Mutating a nanobody against a phasin domain protein

Our target is a phasin domain-containing protein from Geobacteraceae, and the sequence we use may be just one domain of it. The site is mostly helical, with some adjoining loop, and mixes greasy side chains with charged ones.

Here is the target: MVRPPQSRILRNYRSKTPSQFYTLLLRVWKCLTDNPHIPVSVWAANPELLSLFLALAAKYHEVFQRAASYASKLDIAERDVIQAQLIAYMDEIASVLEAAAVRNPEVLITSGFDLAKERRGIRASAPQASSEDAKVPGEQTQS

And here is the starting nanobody: QVQLVESGGGLVQPGRSLRLSCAASGYNARYNIIAWYRQAPGKQRELVASISPFGFTKYADSVKGRFTISRDNGKNTVYLQMNSLKPEDTAVYYCNVYGSNYWGQGTQVTVSS

Predicted starting complex, target first:
Amino acid sequence: MVRPPQSRILRNYRSKTPSQFYTLLLRVWKCLTDNPHIPVSVWAANPELLSLFLALAAKYHEVFQRAASYASKLDIAERDVIQAQLIAYMDEIASVLEAAAVRNPEVLITSGFDLAKERRGIRASAPQASSEDAKVPGEQTQS
Amino acid sequence: QVQLVESGGGLVQPGRSLRLSCAASGYNARYNIIAWYRQAPGKQRELVASISPFGFTKYADSVKGRFTISRDNGKNTVYLQMNSLKPEDTAVYYCNVYGSNYWGQGTQVTVSS
């Protein structure tokens, strides 16, 4: 466990229900809007990516509210189509942010995405006689 | 194809008002964050105001209380109402779709006595 924990974005948005997805989507939308920790150069290879995502997310917000209020079959179907489209955008955005985070981890920490910690299996590997481990519970540790 | 067209600039005396328009085609401004920037001669382009699809607005400190950003989704247009204009507001004003390289051509605002 000598190297720092690897941070990456969980792709858990792929399997969320619409309500769970909506909550995460709004958080990501807010965090990616005018974020001082994500320089515009992060988006240089695809300069429209962020605006396309933000616009589609705003449309999802509108359709989600209509589907929740009126339960129209058409609105529910549209919500589900847009959610699938947003998942594709979030996959691309996550990859862009992870690449940028190699040298600037604030990009991930401030993104609004859920982050993986180093897995539980990433511990000092030694079944050593340690107390190891009489460690202070208040440490942030492997948490 | 996205196009933004600014209009409404001009030469005005200090203390007067102008209203700039940013008319959009090829996208729905209702779902985008639209921002106004300005660039004075010899200076870097700076954010003036922005408006989100959710109604949140943001203003540079130098224009708070004098400028108001708004939008008319029926006309796919975003406005910048500029009151109490000062010589320091002299610049070319641009609208932009936030998070993109889509910019208008700019409209000149000149405030001088």
């Amino acid at each position: 466990m000598v190297r720092p924990p690897q941070s990456r974005i969980l792709r858990n948005y792929r399997s969320k229900t619409p309500s769970q997805f909506y909550t995460l989507l709004l958080r990501v939308w807010k965090c990616l809007t005018d974020n001082p920790h994500i320089p515009v150069s992060v988006w240089a290879a695809n300069p429209e990516l962020l605006s396309l995502f933000l616009a589609l997310a705003a449309k999802y917000h509108e359709v989600f509210q209509r589907a929740a209020s009126y339960a129209s079959k058409l609105d529910i179907a549209e919500r589900d189509v847009i959610q699938a489209q947003l998942i594709a955008y979030m996959d691309e955005i996550a990859s862009v942010l992870e690449a940028a985070a190699v040298r600037n981890p604030e990009v991930l920490i401030t993104s609004g995405f859920d982050l993986a910690k180093e897995r539980r299996g990433i511990r000092a590997s030694a079944p050593q006689a340690s107390s190891e481990d009489a460690k202070v519970p208040g440490e942030q540790t492997q948490s | 194809q996205v196009q933004l067209v600014e209009s409404g600039g001009g030469l005005v005396q200090p203390g007067r008002s102008l209203r700039l328009s940013c008319a959009a085609s090829g996208y729905n401004a209702r779902y985008n964050i639209i921002a106004w920037y300005r660039q004075a001669p010899g200076k870097q382009r700076e954010l003036v105001a922005s408006i989100s699809p959710f109604g949140f607005t943001k203003y540079a400190d130098s224009v708070k209380g004098r400028f108001t950003i708004s939008r008319d989704n029926g006309k796919n247009t975003v406005y910048l109402q500029m009151n109490s204009l000062k010589p320091e507001d002299t610049a070319v004003y641009y609208c932009n779709v936030y998070g993109s390289n889509y910019w208008g051509q700019g409209t000149q605002v000149t405030v001088s006595s």

Every structure and binding effect you will meet is a computed prediction, and none has been measured. Residues are numbered sequentially along each chain, not by an antibody scheme.

At the outset, the nanobody's CDR1 loop reaches target W29, T33 and the helical stretch from A55 to E62. CDR2 meets target W29, D34, A58 and H61, while CDR3 lies against target T33, D34, E48, L50, S51 and L54. We compare each variant with the best design so far, which we call the parent sequence.

Variant 1. We begin in CDR3 with Y98W. The tyrosine rests against target T33, D34, L50 and L54, and hydrogen-bonds to the backbone of D34. Following this mutation, the complex shows severely impaired predicted binding, and no reliable arrangement emerges. Tryptophan is bulkier and has no hydroxyl, so it probably cannot reproduce the tyrosine's fit between loop and helix.

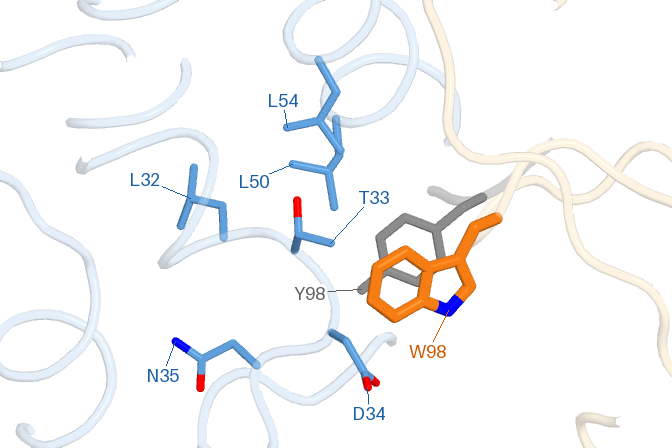
Y98W laid onto the parent's pose near target T33, D34, L50 and L54, with the old side chain gray, the new one orange and target residues blue. Each close-up shows one of several predicted models, with close polar atoms joined by dashes; the text counts only contacts that most of the models share.

Variant 2. P53L changes a CDR2 proline that sits against target W29 and A58. If we introduce it, what we expect to see is far looser binding. The modelled complex becomes uncertain. Leucine is hydrophobic too, but it may need more room, and it lacks proline's hold on the backbone.

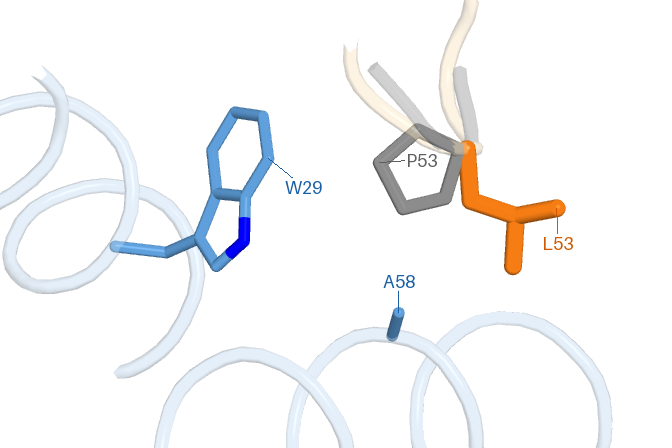
P53L beside target W29 and A58.

Variant 3. Next door, F54T replaces a phenylalanine that contacts target W29, A58 and H61. Should we make this mutation, predicted recognition of the target deteriorates sharply, leaving no dependable structure to inspect. A small, polar threonine presumably leaves bare much of the surface that the ring covers.

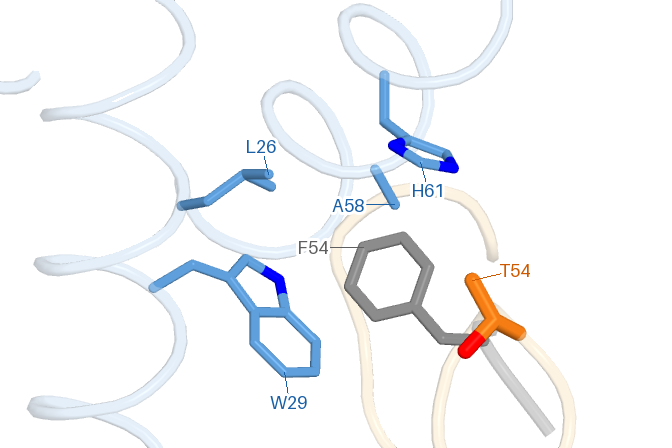
F54T laid onto the parent's pose, with target L26, W29, A58 and H61.

Variant 4. In CDR1 we try Y31K. The tyrosine lies along target A55, A58, K59 and E62, and hydrogen-bonds to E62. Against the parent sequence, this variant loses heavily on predicted affinity and finds no convincing placement. You might imagine lysine pairing with E62, but it also brings positive charge near target K59, and a thin chain is probably a poor substitute for a ring across the helix.

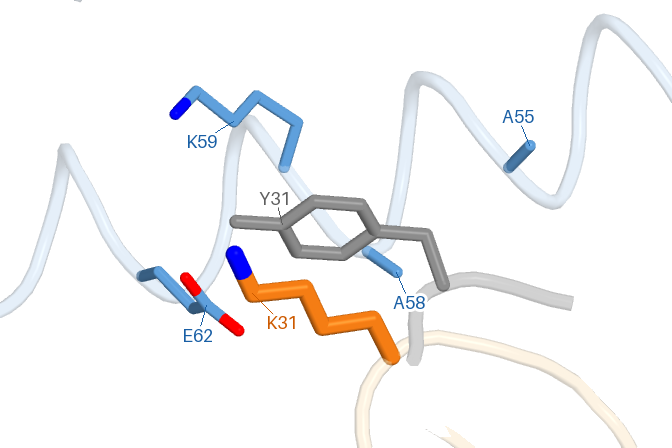
Y31K with target A55, A58, K59 and E62.

Variant 5. F54I puts a branched hydrocarbon in place of the ring touching target W29, A58 and H61. Following this mutation, modelled binding is greatly impaired, and the binder's position is unresolved. Taken with threonine, this suggests that greasiness alone is insufficient, and that the ring's reach and flatness matter.

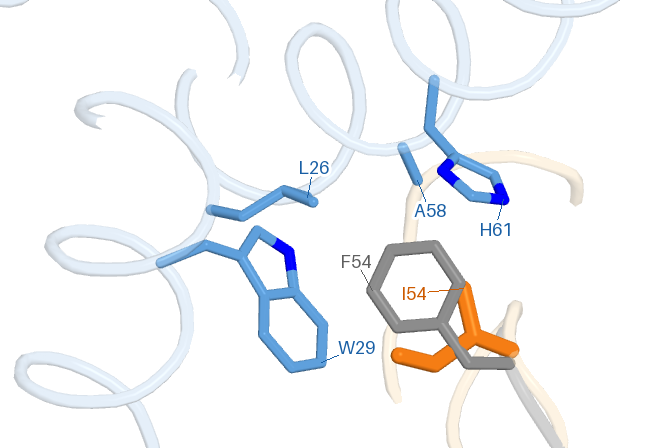
F54I laid onto the parent's pose, near target L26, W29, A58 and H61.

Variant 6. Y102K alters the CDR3 tyrosine that leans on target E48 and hydrogen-bonds to it. If we introduce lysine, the prediction is much looser binding, with no trustworthy complex. Opposite charges look attractive, but an exposed ion pair competes with water and may not repay the loss of the ring's broad contact.

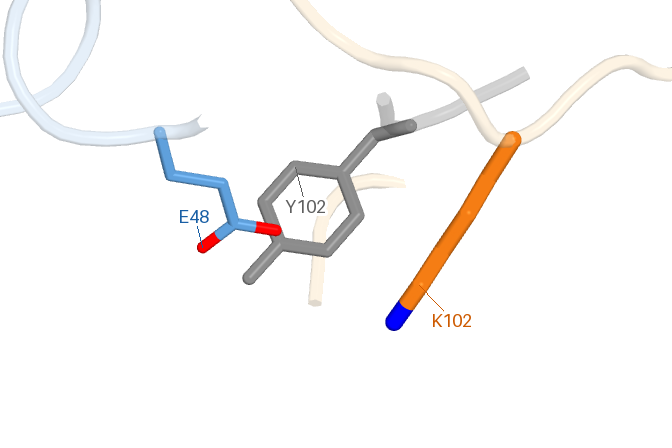
Y102K next to target E48.

Variant 7. P53G removes the proline ring that meets target W29 and A58. Should this mutation be made, recognition is predicted to deteriorate badly, and we get no settled binding mode. Glycine cannot crowd anything, so bulk alone does not explain this position. Proline probably supplies both a compact contact and a stiff loop.

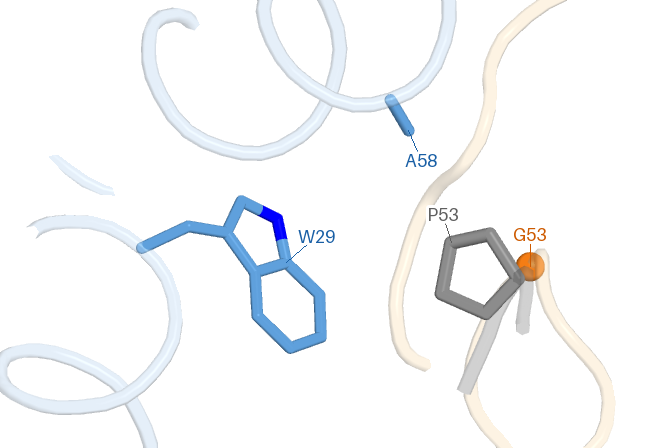
P53G laid onto the parent's pose, with target W29 and A58.

Variant 8. F54H offers a different aromatic ring where phenylalanine meets target W29, A58 and H61. Against the parent sequence, it loses by a wide margin on computed affinity, without a credible docked structure. Histidine is flat, but smaller and more polar. All three replacements fit the idea that this patch prefers a ring that is both broad and nonpolar.

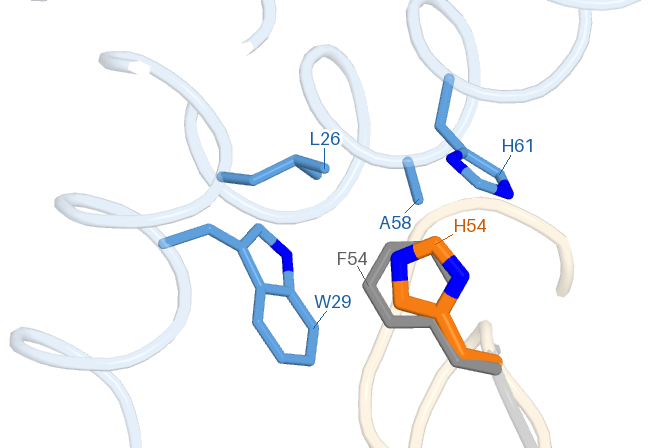
F54H laid onto the parent's pose, among target L26, W29, A58 and H61.

Variant 9. Back in CDR1, N32F replaces an asparagine that only grazes target S51 and A55. Following this mutation, the complex shows improved predicted binding. The phenylalanine now settles against both residues, and the nanobody shifts on the target. Their small side chains plausibly leave room for a ring to cover the helix, although the shift may contribute too. We carry N32F forward in the parent sequence.

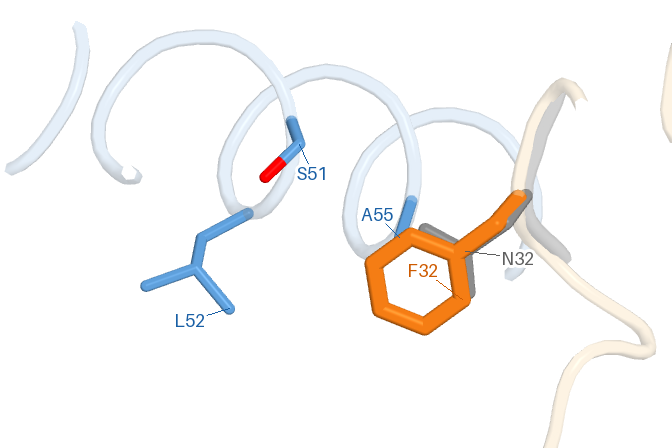
N32F with target S51, L52 and A55.

Variant 10. G99T adds a side chain in CDR3, where the glycine backbone hydrogen-bonds to the backbone of target S51. If we introduce it, we expect far looser binding. The model no longer places the binder with any certainty. Backbones must come close to bond this way, and a branched threonine may obstruct that approach or disfavor the loop's shape.

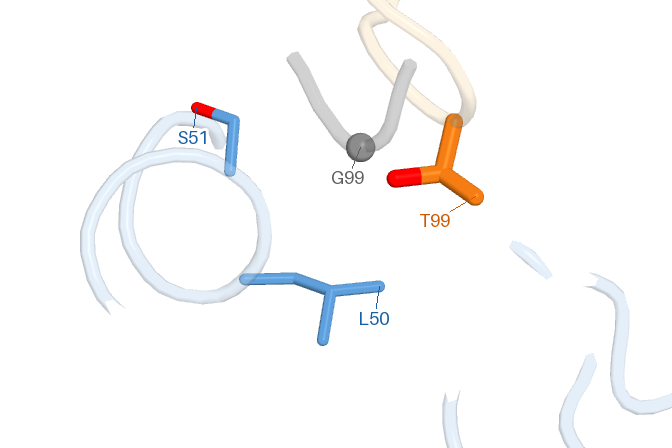
G99T laid onto the parent's pose, beside target L50 and S51.

Variant 11. R30K exchanges one positive residue for another in CDR1, where arginine forms a salt bridge with target E62. Should we make it, predicted recognition continues essentially unaltered. Lysine forms the same bridge, so either way of presenting the charge seems to serve. With no clear gain, the parent sequence keeps R30.

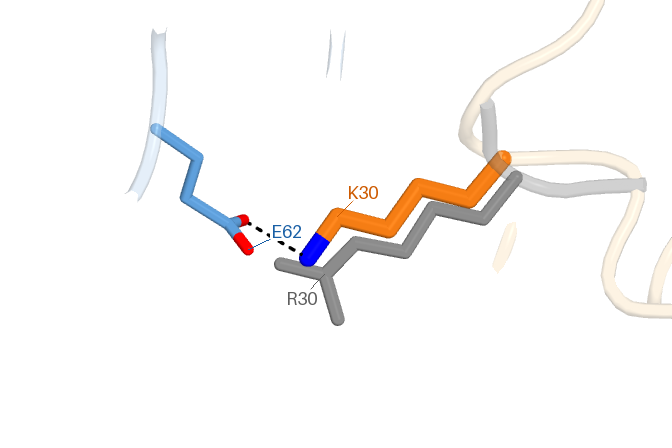
R30K and target E62.

Variant 12. Now we try Y102Q, at a tyrosine that still rests against target E48 in the current parent. This variant loses heavily on predicted affinity and yields no reliable pose. Glutamine can donate hydrogen bonds, but like lysine it has no ring, which again points to the tyrosine's shape.

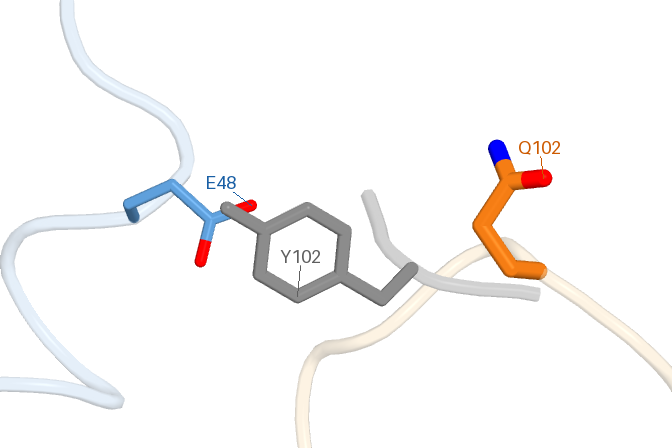
Y102Q beside target E48.

Variant 13. F56D puts an acid in CDR2, replacing a phenylalanine that has no consistent contact with the target. Following this mutation, the modelled complex shows improved binding. The aspartate makes no lasting contact either, but over in CDR3, binder N101 gains a backbone hydrogen bond to target E48. The contacts do not explain how the two are linked, so the effect is presumably indirect. F56D joins N32F in the parent sequence.

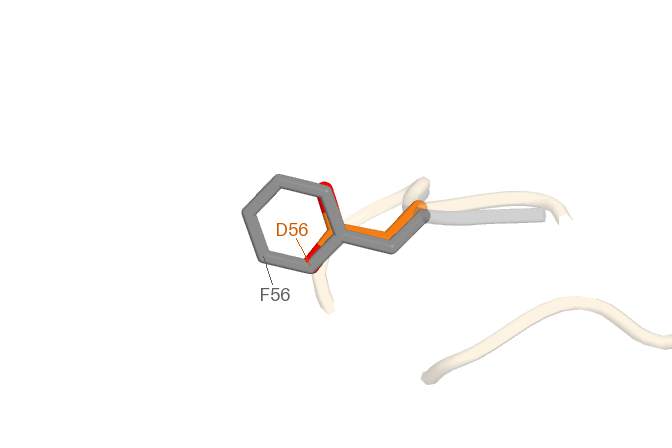
F56D, with no target residue close enough to be drawn.

Variant 14. Y98R revisits the tyrosine that touches target T33, D34, L50 and L54 and bonds to the D34 backbone. If we introduce arginine, we see much looser predicted binding, and no well-defined complex. Although D34 is acidic, the two leucines are poor company for a charge. Together with tryptophan, this suggests a space closely matched to tyrosine.

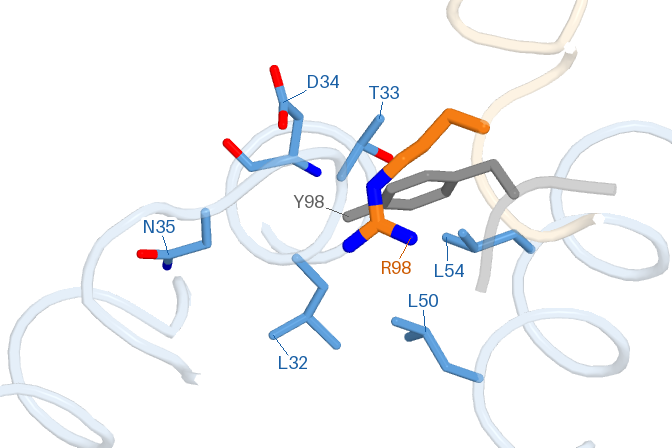
Y98R with target T33, D34, L50 and L54.

Variant 15. With P53I we return to the proline against target W29 and A58. Should this mutation be made, computed recognition deteriorates drastically, and the binder's placement is in doubt. Isoleucine, leucine and glycine differ in size or shape, yet all give up the ring that restrains the backbone, which is the likeliest common cause.

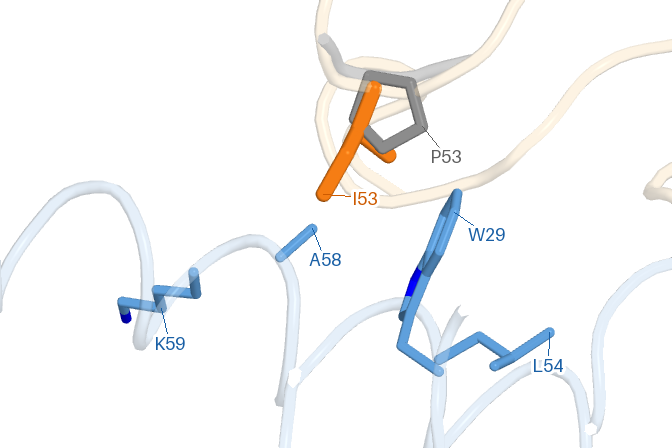
P53I laid onto the parent's pose, near target W29, L54, A58 and K59.

Variant 16. Y102R puts arginine in place of the tyrosine lying against target E48. Against the parent sequence, it loses on predicted affinity, though less severely than lysine or glutamine did against theirs. Arginine keeps the contact and adds a salt bridge to E48, and binder F32 picks up target L52. However, binder P53 loses target W29, binder Y98 loses target L50, and the backbone bond between binder G99 and target S51 disappears. Arginine's flat tip may partly imitate a ring, but the new bridge apparently does not offset those losses.

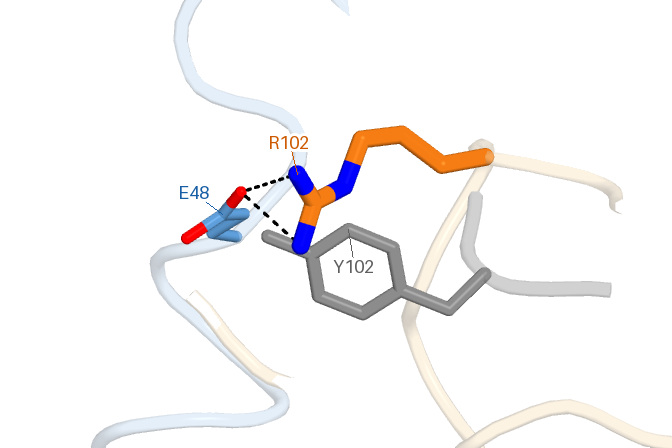
Y102R with target E48.

Variant 17. Y102S keeps a hydroxyl but removes the ring that touches target E48. Following this mutation, predicted binding is severely impaired. Serine makes no persistent contact, and the nanobody shifts. Once again the binder's P53, Y98 and G99 lose their respective links to target W29, L50 and S51. So Y102 seems to help seat the whole interface.

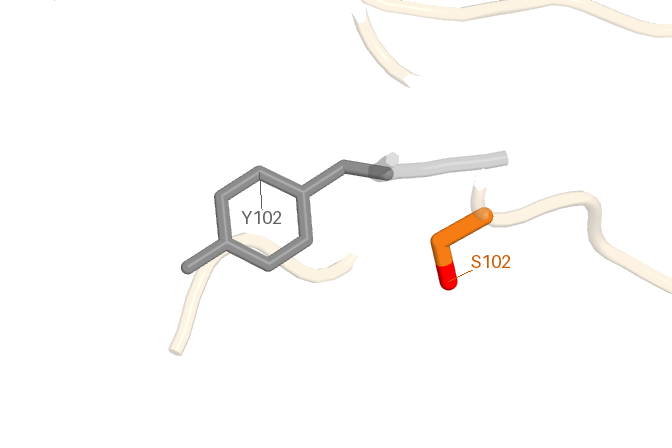
Y102S with the parent binder laid onto the new pose, and no target residue close enough to be drawn.

Our best design is therefore variant 13, carrying N32F and F56D. It is predicted to bind far better than the starting nanobody, and its interface is modelled with confidence.

Here is its sequence: QVQLVESGGGLVQPGRSLRLSCAASGYNARYFIIAWYRQAPGKQRELVASISPFGDTKYADSVKGRFTISRDNGKNTVYLQMNSLKPEDTAVYYCNVYGSNYWGQGTQVTVSS

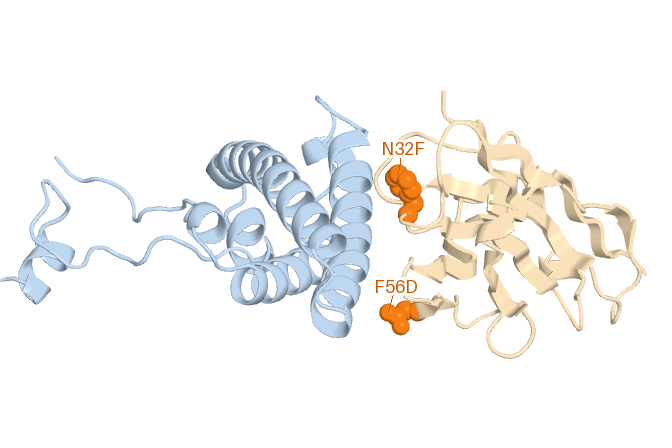
The final complex, with the target pale blue, the binder pale orange and the side chains changed by N32F and F56D as orange spheres.

So what does this target want? The predictions favor covering its helical surface with well-fitted rings. On the binder, that means tyrosine at 31 along target A55 to E62, phenylalanine at 32 over target S51 and A55, and proline at 53 and phenylalanine at 54 against target W29 and A58. In CDR3 they favor tyrosine at 98 between the target's loop and leucines, glycine at 99 for the backbone bond to target S51, and tyrosine at 102 against target E48.

Around these rings, arginine or lysine at binder position 30 can pair with target E62, and aspartate is preferred to phenylalanine at binder position 56, for reasons that remain unclear. Binder I33 and S52 also touch target W29, and binder K58 forms a salt bridge with target D34, but those positions go untested here.

The predictions argue against trading a contacting tyrosine for a positive charge just because an acid is nearby, against replacing the loop proline or glycine, and against treating aromatic residues as interchangeable. They favor keeping the close fits and adding surface where a side chain only just reaches the target.